# An aspartate and its neighbors: recognition of an RHS repeat protein

An aspartate projected from a loop of the target, an RHS repeat domain-containing protein from Pseudomonas, beside strands bearing exposed leucines. The starting design, a 76-residue minibinder, surrounded it with hydrogen bond donors. All structures here were modeled, and every effect on binding was a prediction rather than a measurement.

Target sequence: LQDRLITEHQGWGTTRYEYDALGQLSQCRLPDGSKLDYHHQRGGQLSSIDLNGSRLTTHQFSAGREQQRQQGLLLSQYQYDEQGRLQAHSVSQQDRHLFHRHYAYDATGNLAGVNDSRKGNRSYHYDPLDRLINVRGTTPESFAH

Starting binder: MNLDDPFIAVTKNGTLYLLEVDEEPAELTPIDPDDLELSEETREELEEIVREAKEKGDTVLIYFDEDGNLRKEILN

Folding the sequences together gives this model.
Amino acid sequence: LQDRLITEHQGWGTTRYEYDALGQLSQCRLPDGSKLDYHHQRGGQLSSIDLNGSRLTTHQFSAGREQQRQQGLLLSQYQYDEQGRLQAHSVSQQDRHLFHRHYAYDATGNLAGVNDSRKGNRSYHYDPLDRLINVRGTTPESFAH
Amino acid sequence: MNLDDPFIAVTKNGTLYLLEVDEEPAELTPIDPDDLELSEETREELEEIVREAKEKGDTVLIYFDEDGNLRKEILN
Repeated sequence: LQDRLITEHQGWGTTRYEYDALGQLSQCRLPDGSKLDYHHQRGGQLSSIDLNGSRLTTHQFSAGREQQRQQGLLLSQYQYDEQGRLQAHSVSQQDRHLFHRHYAYDATGNLAGVNDSRKGNRSYHYDPLDRLINVRGTTPESFAH
Repeated sequence: MNLDDPFIAVTKNGTLYLLEVDEEPAELTPIDPDDLELSEETREELEEIVREAKEKGDTVLIYFDEDGNLRKEILN
């Protein structure tokens, strides 16, 4: 992305990308003329994104890992295992819990399970060559289809 | 289109964007609502939100609550 400032025309319009002096994406002009502004904190970590001047997201990092993300009234909180892999993600709205996920990994580092309070649990099983061979679980019906 | 954590931004021009915050950096991807895997009832609800946002000149975020119901938050 750093060496790819693109004005790209597609059937619905043109997307334009701009970068700051450190090569970080700083602005995107969307096809409908809307503008995304990306703000970075010291160390290059994204701190916030604005859409048309309104705050869309904010991001908080600790020890190089995103701990919290605010998206409007929604708050995401993240926890990591000792190896730095995402272990838990919870989402709340003004202190009301909406859902959470817990991620489990096998001894070789493959994603082995996802427990999701809204969408149900999945387990992923691999052969000795780390190739996915089976997915098992239940999926609560969260949306009408 | 996967809606595992669907946060959809509707601009004041009525354009729909899928907010993909699991990627770094977070991106808005323009979408056609017909490409979303929504029930007909939910699709009609989404279309009403889009129409109101365009009429009022609002920018809104859309998400699904604990019970799977569509909710909106106005950002203006």

Each mutant was made from, and compared with, the best binder so far, called the incumbent.

## 1. Phenylalanine in place of Tyr17

Binder Tyr17 lay against target Leu30 and Asp32 and hydrogen-bonded to the aspartate. According to the model, phenylalanine in its place likely had no effect on binding. The ring still met both residues, suggesting that the hydroxyl was dispensable.

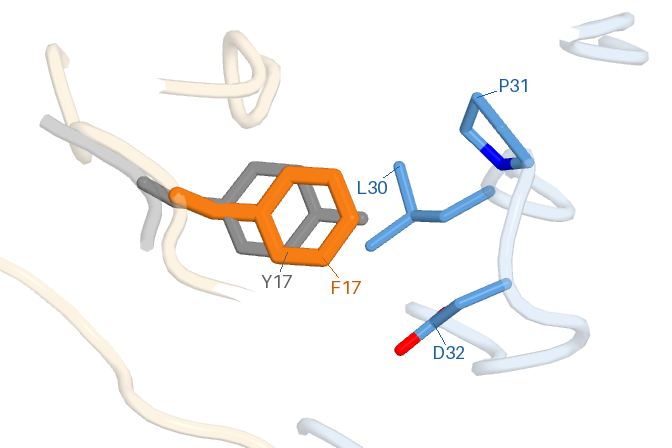
Phenylalanine (orange) in place of Tyr17 (gray), with target Leu30, Pro31 and Asp32 (blue). Dashes in these pictures mark polar contacts in a single prediction; only those that persist from model to model count as bonds in the text.

## 2. Glutamate in place of Leu28

Binder Leu28 nestled among target Leu36, Leu51 and Leu56. The predicted effect of glutamate here was strongly detrimental. No reliable binding arrangement emerged, probably because these leucines could not compensate a carboxylate for losing its water.

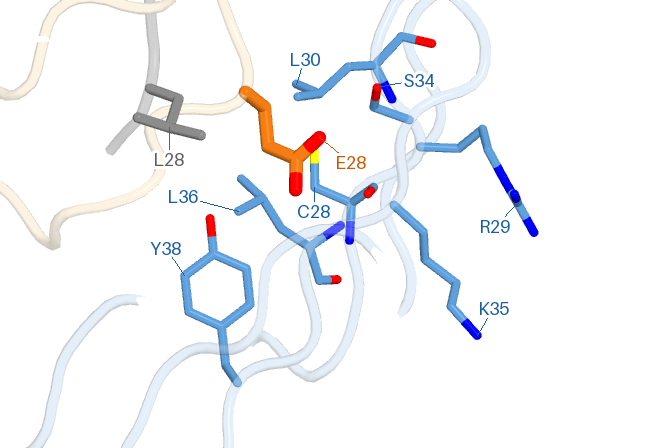
Glutamate in place of Leu28, overlaid on the earlier pose, with target Leu30, Leu36 and Tyr38.

## 3. Aspartate in place of Asn13

From a binder loop, Asn13 hydrogen-bonded to the backbone of target Asp32. Aspartate made for an essentially unchanged binder in the model. The bond gave way to a close approach of negative charges, perhaps tolerated because water could screen them.

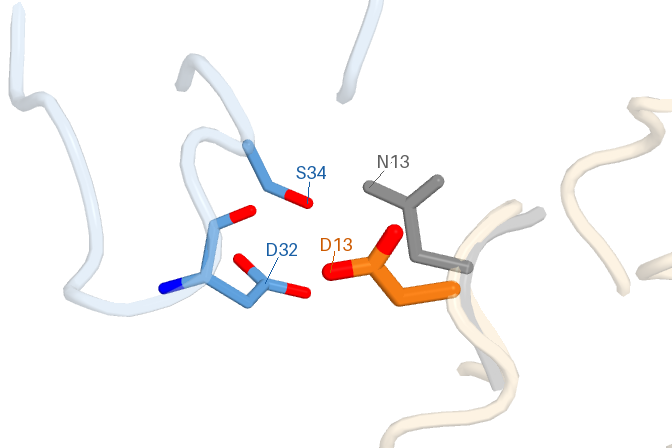
Aspartate in place of Asn13, with target Asp32 and Ser34.

## 4. Glutamine in place of Asp5

Binder Asp5, in a loop, touched target Phe99 and formed salt bridges with Arg101 and Arg118. The model indicated that glutamine likely left binding unaltered. Only a glancing contact with Phe99 remained, so the bridges apparently contributed little.

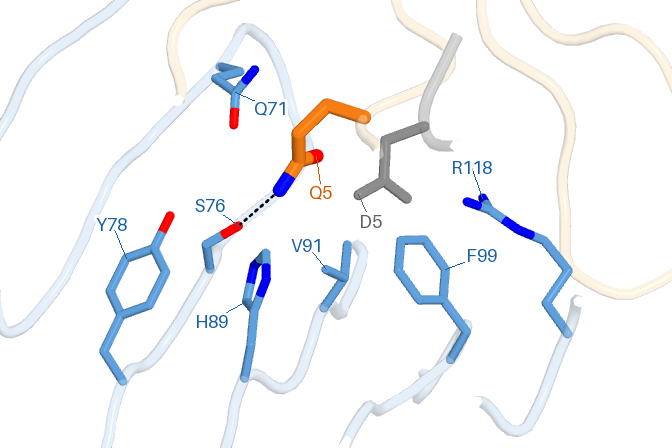
Glutamine in place of Asp5, with target residues including Phe99 and Arg118.

## 5. Asparagine in place of Thr59

Binder Thr59, another loop residue, rested on target Leu51. The computed effect of asparagine was favorable, and this mutant became the incumbent. Asn59 retained Leu51 and reached target Asn52, where a new hydrogen bond plausibly explained the gain. The binder also shifted, bringing its Thr11 against target Ser34, its Tyr17 against Pro31, and its Asn13 into a hydrogen bond with the Asp32 side chain.

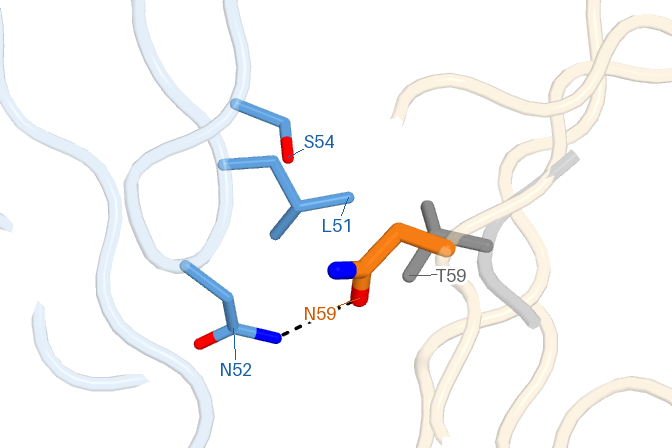
Asparagine in place of Thr59, with target Leu51, Asn52 and Ser54.

## 6. Serine in place of binder Asp32

The binder's own Asp32, in a loop, only grazed target Trp12. Serine made for a binder of similar predicted strength. It found no lasting contact, consistent with a peripheral position.

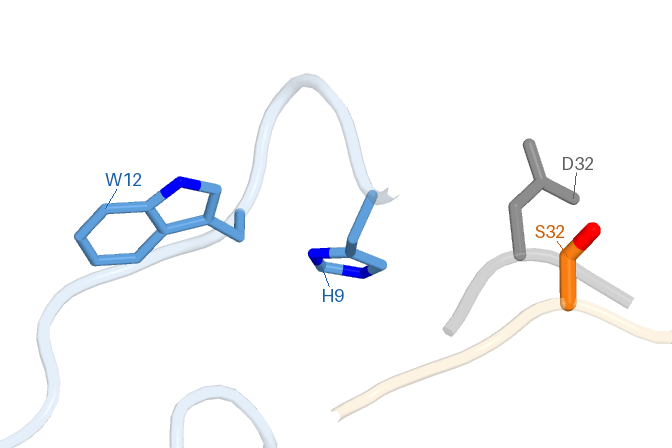
Serine in place of binder Asp32, with target His9 and Trp12.

## 7. Aspartate in place of Leu28

In the incumbent, Leu28 extended from the third strand toward target Leu30 and Leu36. By the model's account, aspartate likely diminished binding severely. As with glutamate, the binder could not be placed with confidence. Acids of either length seemed ill suited to this nonpolar patch.

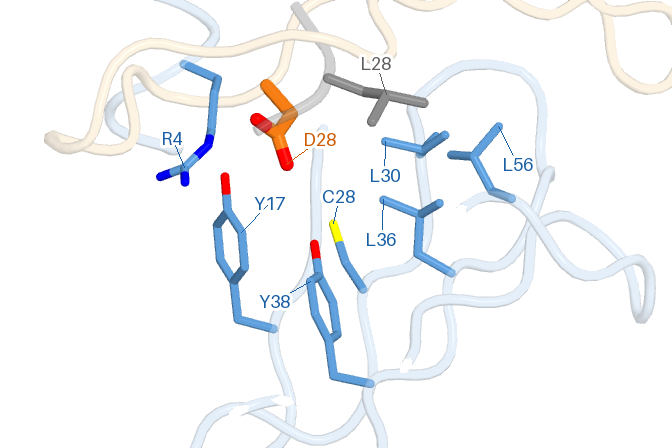
Aspartate in place of Leu28, overlaid on the earlier pose, with target Leu30, Leu36 and Leu56.

## 8. Arginine in place of Thr11

On the binder's first strand, Thr11 hydrogen-bonded to target Asp32 and fitted against Ser34 and Leu51. The modeled effect of arginine was highly detrimental. No dependable complex was obtained. Although arginine complements aspartate in charge, it was probably too long for the space threonine occupied.

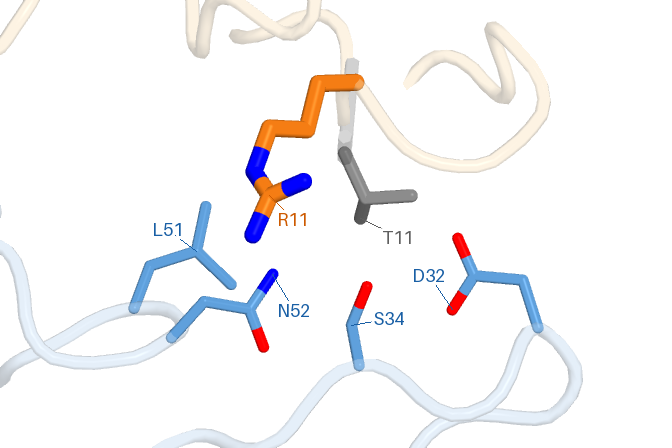
Arginine in place of Thr11, with target Asp32, Ser34, Leu51 and Asn52.

## 9. Glutamate in place of Asp35

Binder loop residue Asp35 had no persistent partner on the target. Glutamate made for an unchanged binder, as far as the model could tell. The extra methylene preserved the charge and brought no steady contact.

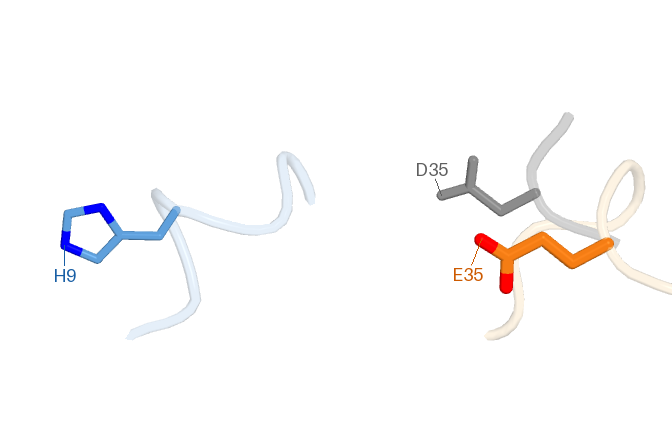
Glutamate in place of Asp35, with target His9.

## 10. Glutamine in place of Glu73

Glu73, on the binder's fifth strand, lay along target Gly72 and Leu73 and hydrogen-bonded to the latter's backbone. In the model, glutamine likely made no difference to binding. Packing against Leu73 lapsed but the hydrogen bond survived, suggesting that a neutral amide could serve in place of the charge.

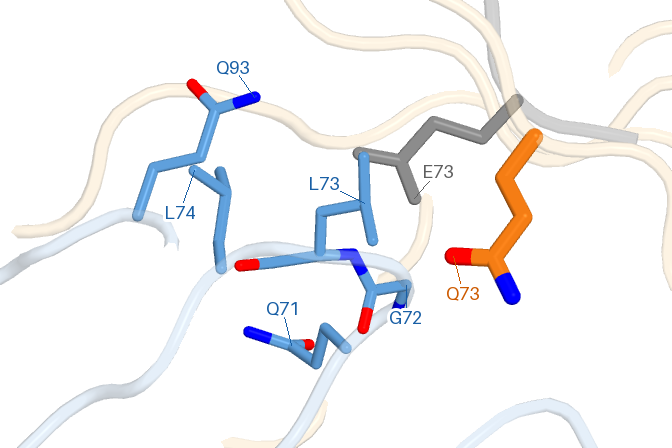
Glutamine in place of Glu73, with target Gly72, Leu73 and Leu74.

## 11. Lysine in place of Thr11

Binder Thr11 offered its hydroxyl to target Asp32 from beside Ser34 and Leu51. The predicted effect of lysine was sharply detrimental, and the binding geometry became uncertain. Together with arginine, this implied that a long, positive side chain could not replace a compact donor here.

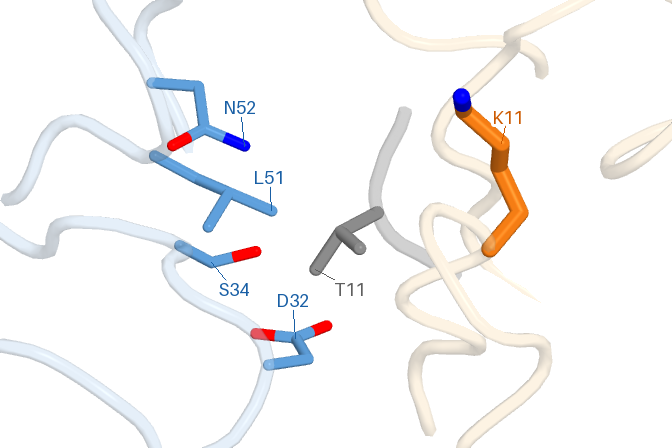
Lysine in place of Thr11, with target Asp32, Ser34, Leu51 and Asn52.

## 12. Glycine in place of Asn59

Binder Asn59 touched target Leu51 and hydrogen-bonded to Asn52. Glycine made for a worse predicted binder, so asparagine stayed. These contacts disappeared and the binder moved. Since threonine had also been less favorable, the amide's reach to Asn52 probably mattered.

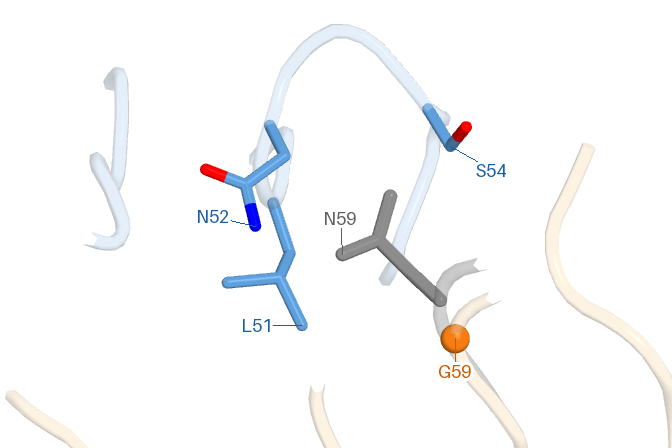
Glycine in place of Asn59, with target Leu51, Asn52 and Ser54.

## 13. Glutamate in place of Asp4

Near the binder's amino terminus, Asp4 merely brushed target Lys119. Judging from the model, glutamate likely had no effect on binding. It gained a backbone hydrogen bond with Lys119 and a salt bridge with target Arg122, possibly offset by repulsion from target Asp116.

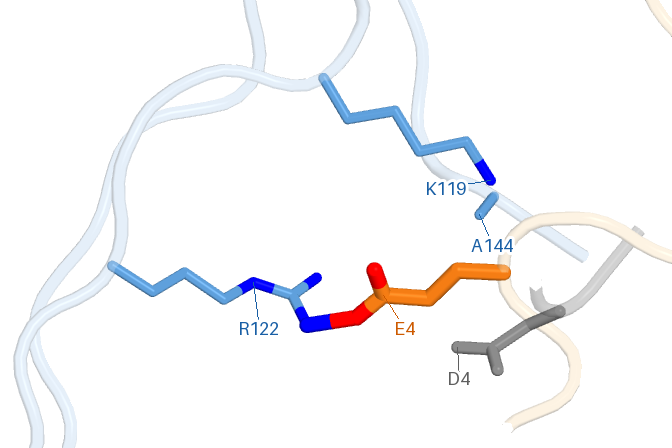
Glutamate in place of Asp4, with target Lys119, Arg122 and Ala144.

## 14. Aspartate in place of Phe64

Phe64, on the binder's fourth strand, made marginal contact with target Arg118. The computed effect of aspartate was neutral. The binder shifted, but Asp64 only skimmed target Leu98 and Arg118, probably too lightly for its different chemistry to matter.

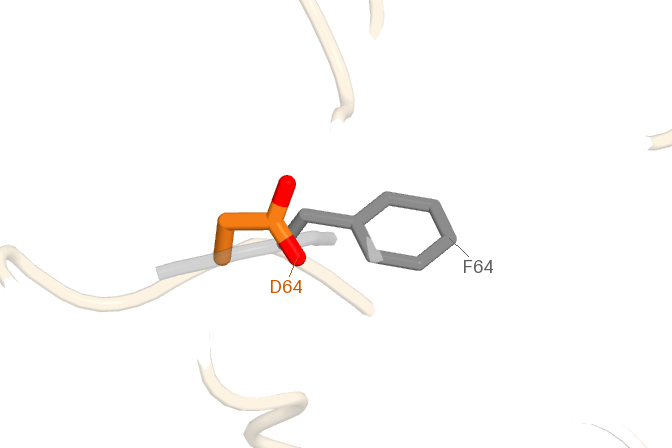
Aspartate in place of Phe64, with no target residue near enough to draw.

## 15. Leucine in place of Pro25

Binder Pro25 sat in a loop against the target's Leu25. Leucine made for a far better binder in the model, and joined Asn59 in the new incumbent. The new side chain settled on target Tyr38. As the binder repositioned, its Val21 met target Thr57 and formed a backbone hydrogen bond with Arg69, while its Asp4 paired with target Arg101. Nonpolar contact with the tyrosine ring likely helped, as may releasing proline's constraint on the backbone.

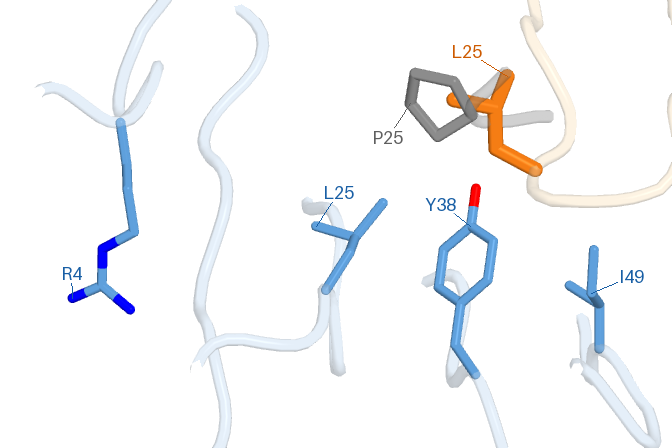
Leucine in place of Pro25, with target Leu25, Tyr38 and Ile49.

## 16. Aspartate in place of Val21

Val21, on the binder's second strand, contacted target Thr57 and Gln71 and made a backbone hydrogen bond with Arg69. The model suggested that aspartate likely diminished binding greatly. Only a faint contact with Arg69 remained, without a salt bridge. Valine's branched, strand-favoring shape had presumably supported both the packing and the backbone bond.

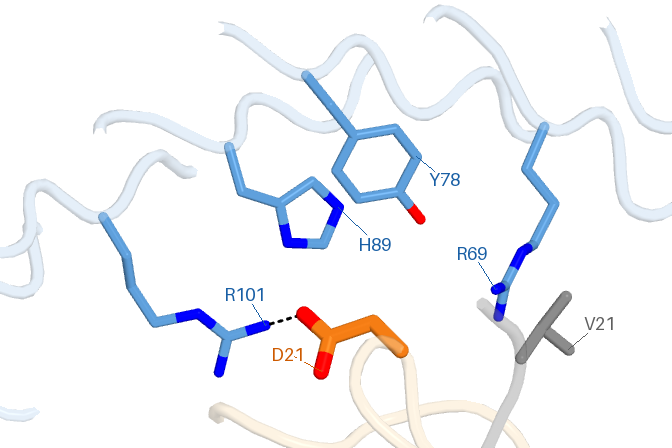
Aspartate in place of Val21, with the old binder overlaid on the new pose near target Arg69, Tyr78 and His89.

## 17. Leucine in place of Glu23

Binder loop residue Glu23 lay against target Phe61 and the similarly charged Glu66. The predicted effect of leucine was strongly detrimental. Leu23 kept no stable contact with the target. Removing a repulsion might have been expected to help, and the contacts did not explain why glutamate was so strongly preferred.

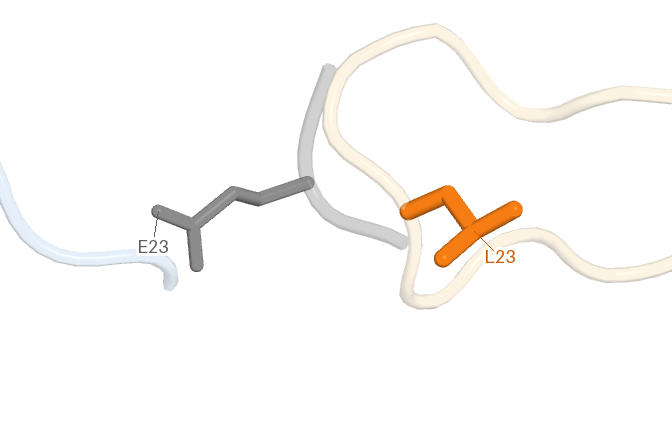
Leucine in place of Glu23, with the old binder overlaid on the new pose and no target residue near enough to draw.

## 18. Leucine in place of Tyr17

Binder Tyr17 now covered target Leu30, Pro31 and Asp32, hydrogen-bonding to the aspartate's backbone and side chain. Leucine made for a much worse predicted binder. It reached only Leu30, and the binder shifted. Because phenylalanine had been tolerated in the starting design, losing the broad aromatic ring seemed more costly than losing the hydroxyl.

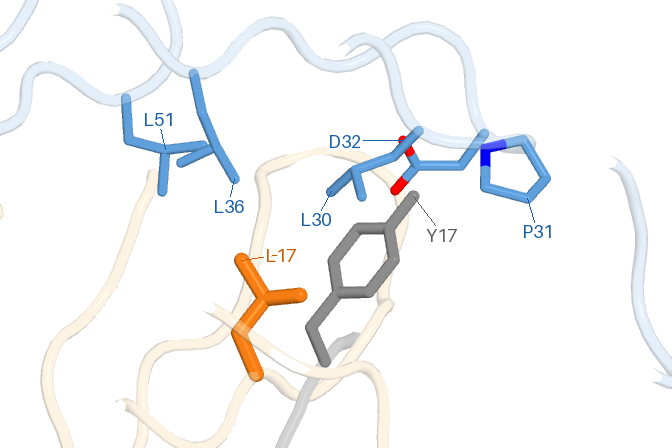
Leucine in place of Tyr17, with target Leu30, Pro31 and Asp32.

## What the target favored

The best design carried asparagine in place of Thr59 and leucine in place of Pro25. It had a confidently modeled interface and was predicted to bind far better than the starting design.

Final binder: MNLDDPFIAVTKNGTLYLLEVDEELAELTPIDPDDLELSEETREELEEIVREAKEKGDNVLIYFDEDGNLRKEILN

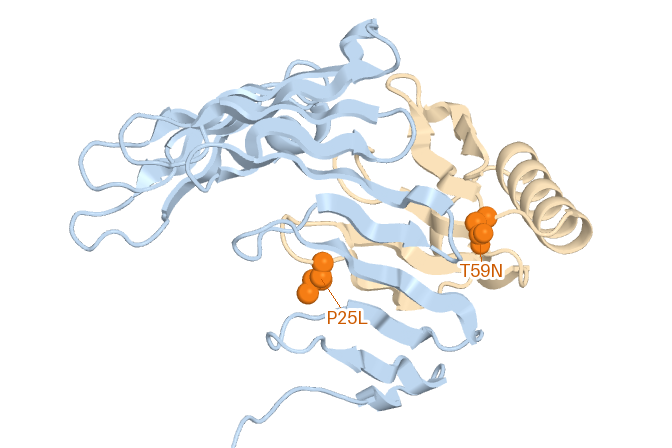
The final complex, with the target pale blue, the binder pale orange, and binder Leu25 and Asn59 as orange spheres.

Around target Asp32, the predictions favored a compact hydrogen bond donor at binder position 11 and an aromatic ring at 17. They favored nonpolar side chains along the target's strands: valine at 21 against Thr57 and Gln71, leucine at 25 against Tyr38, and leucine at 28 against Leu30 and Leu36. Asparagine was preferred at 59, within reach of target Asn52, and glutamate over leucine at 23, for unclear reasons.

Binder positions 4, 5, 13, 32, 35, 64 and 73 each tolerated the mutation tried, without predicted benefit. The changes to avoid, according to the models, were acids at 21 or 28, long basic side chains at 11, leucine at 17 or 23, and glycine at 59. On this surface, a side chain's fit appeared to count for more than the prospect of pairing opposite charges.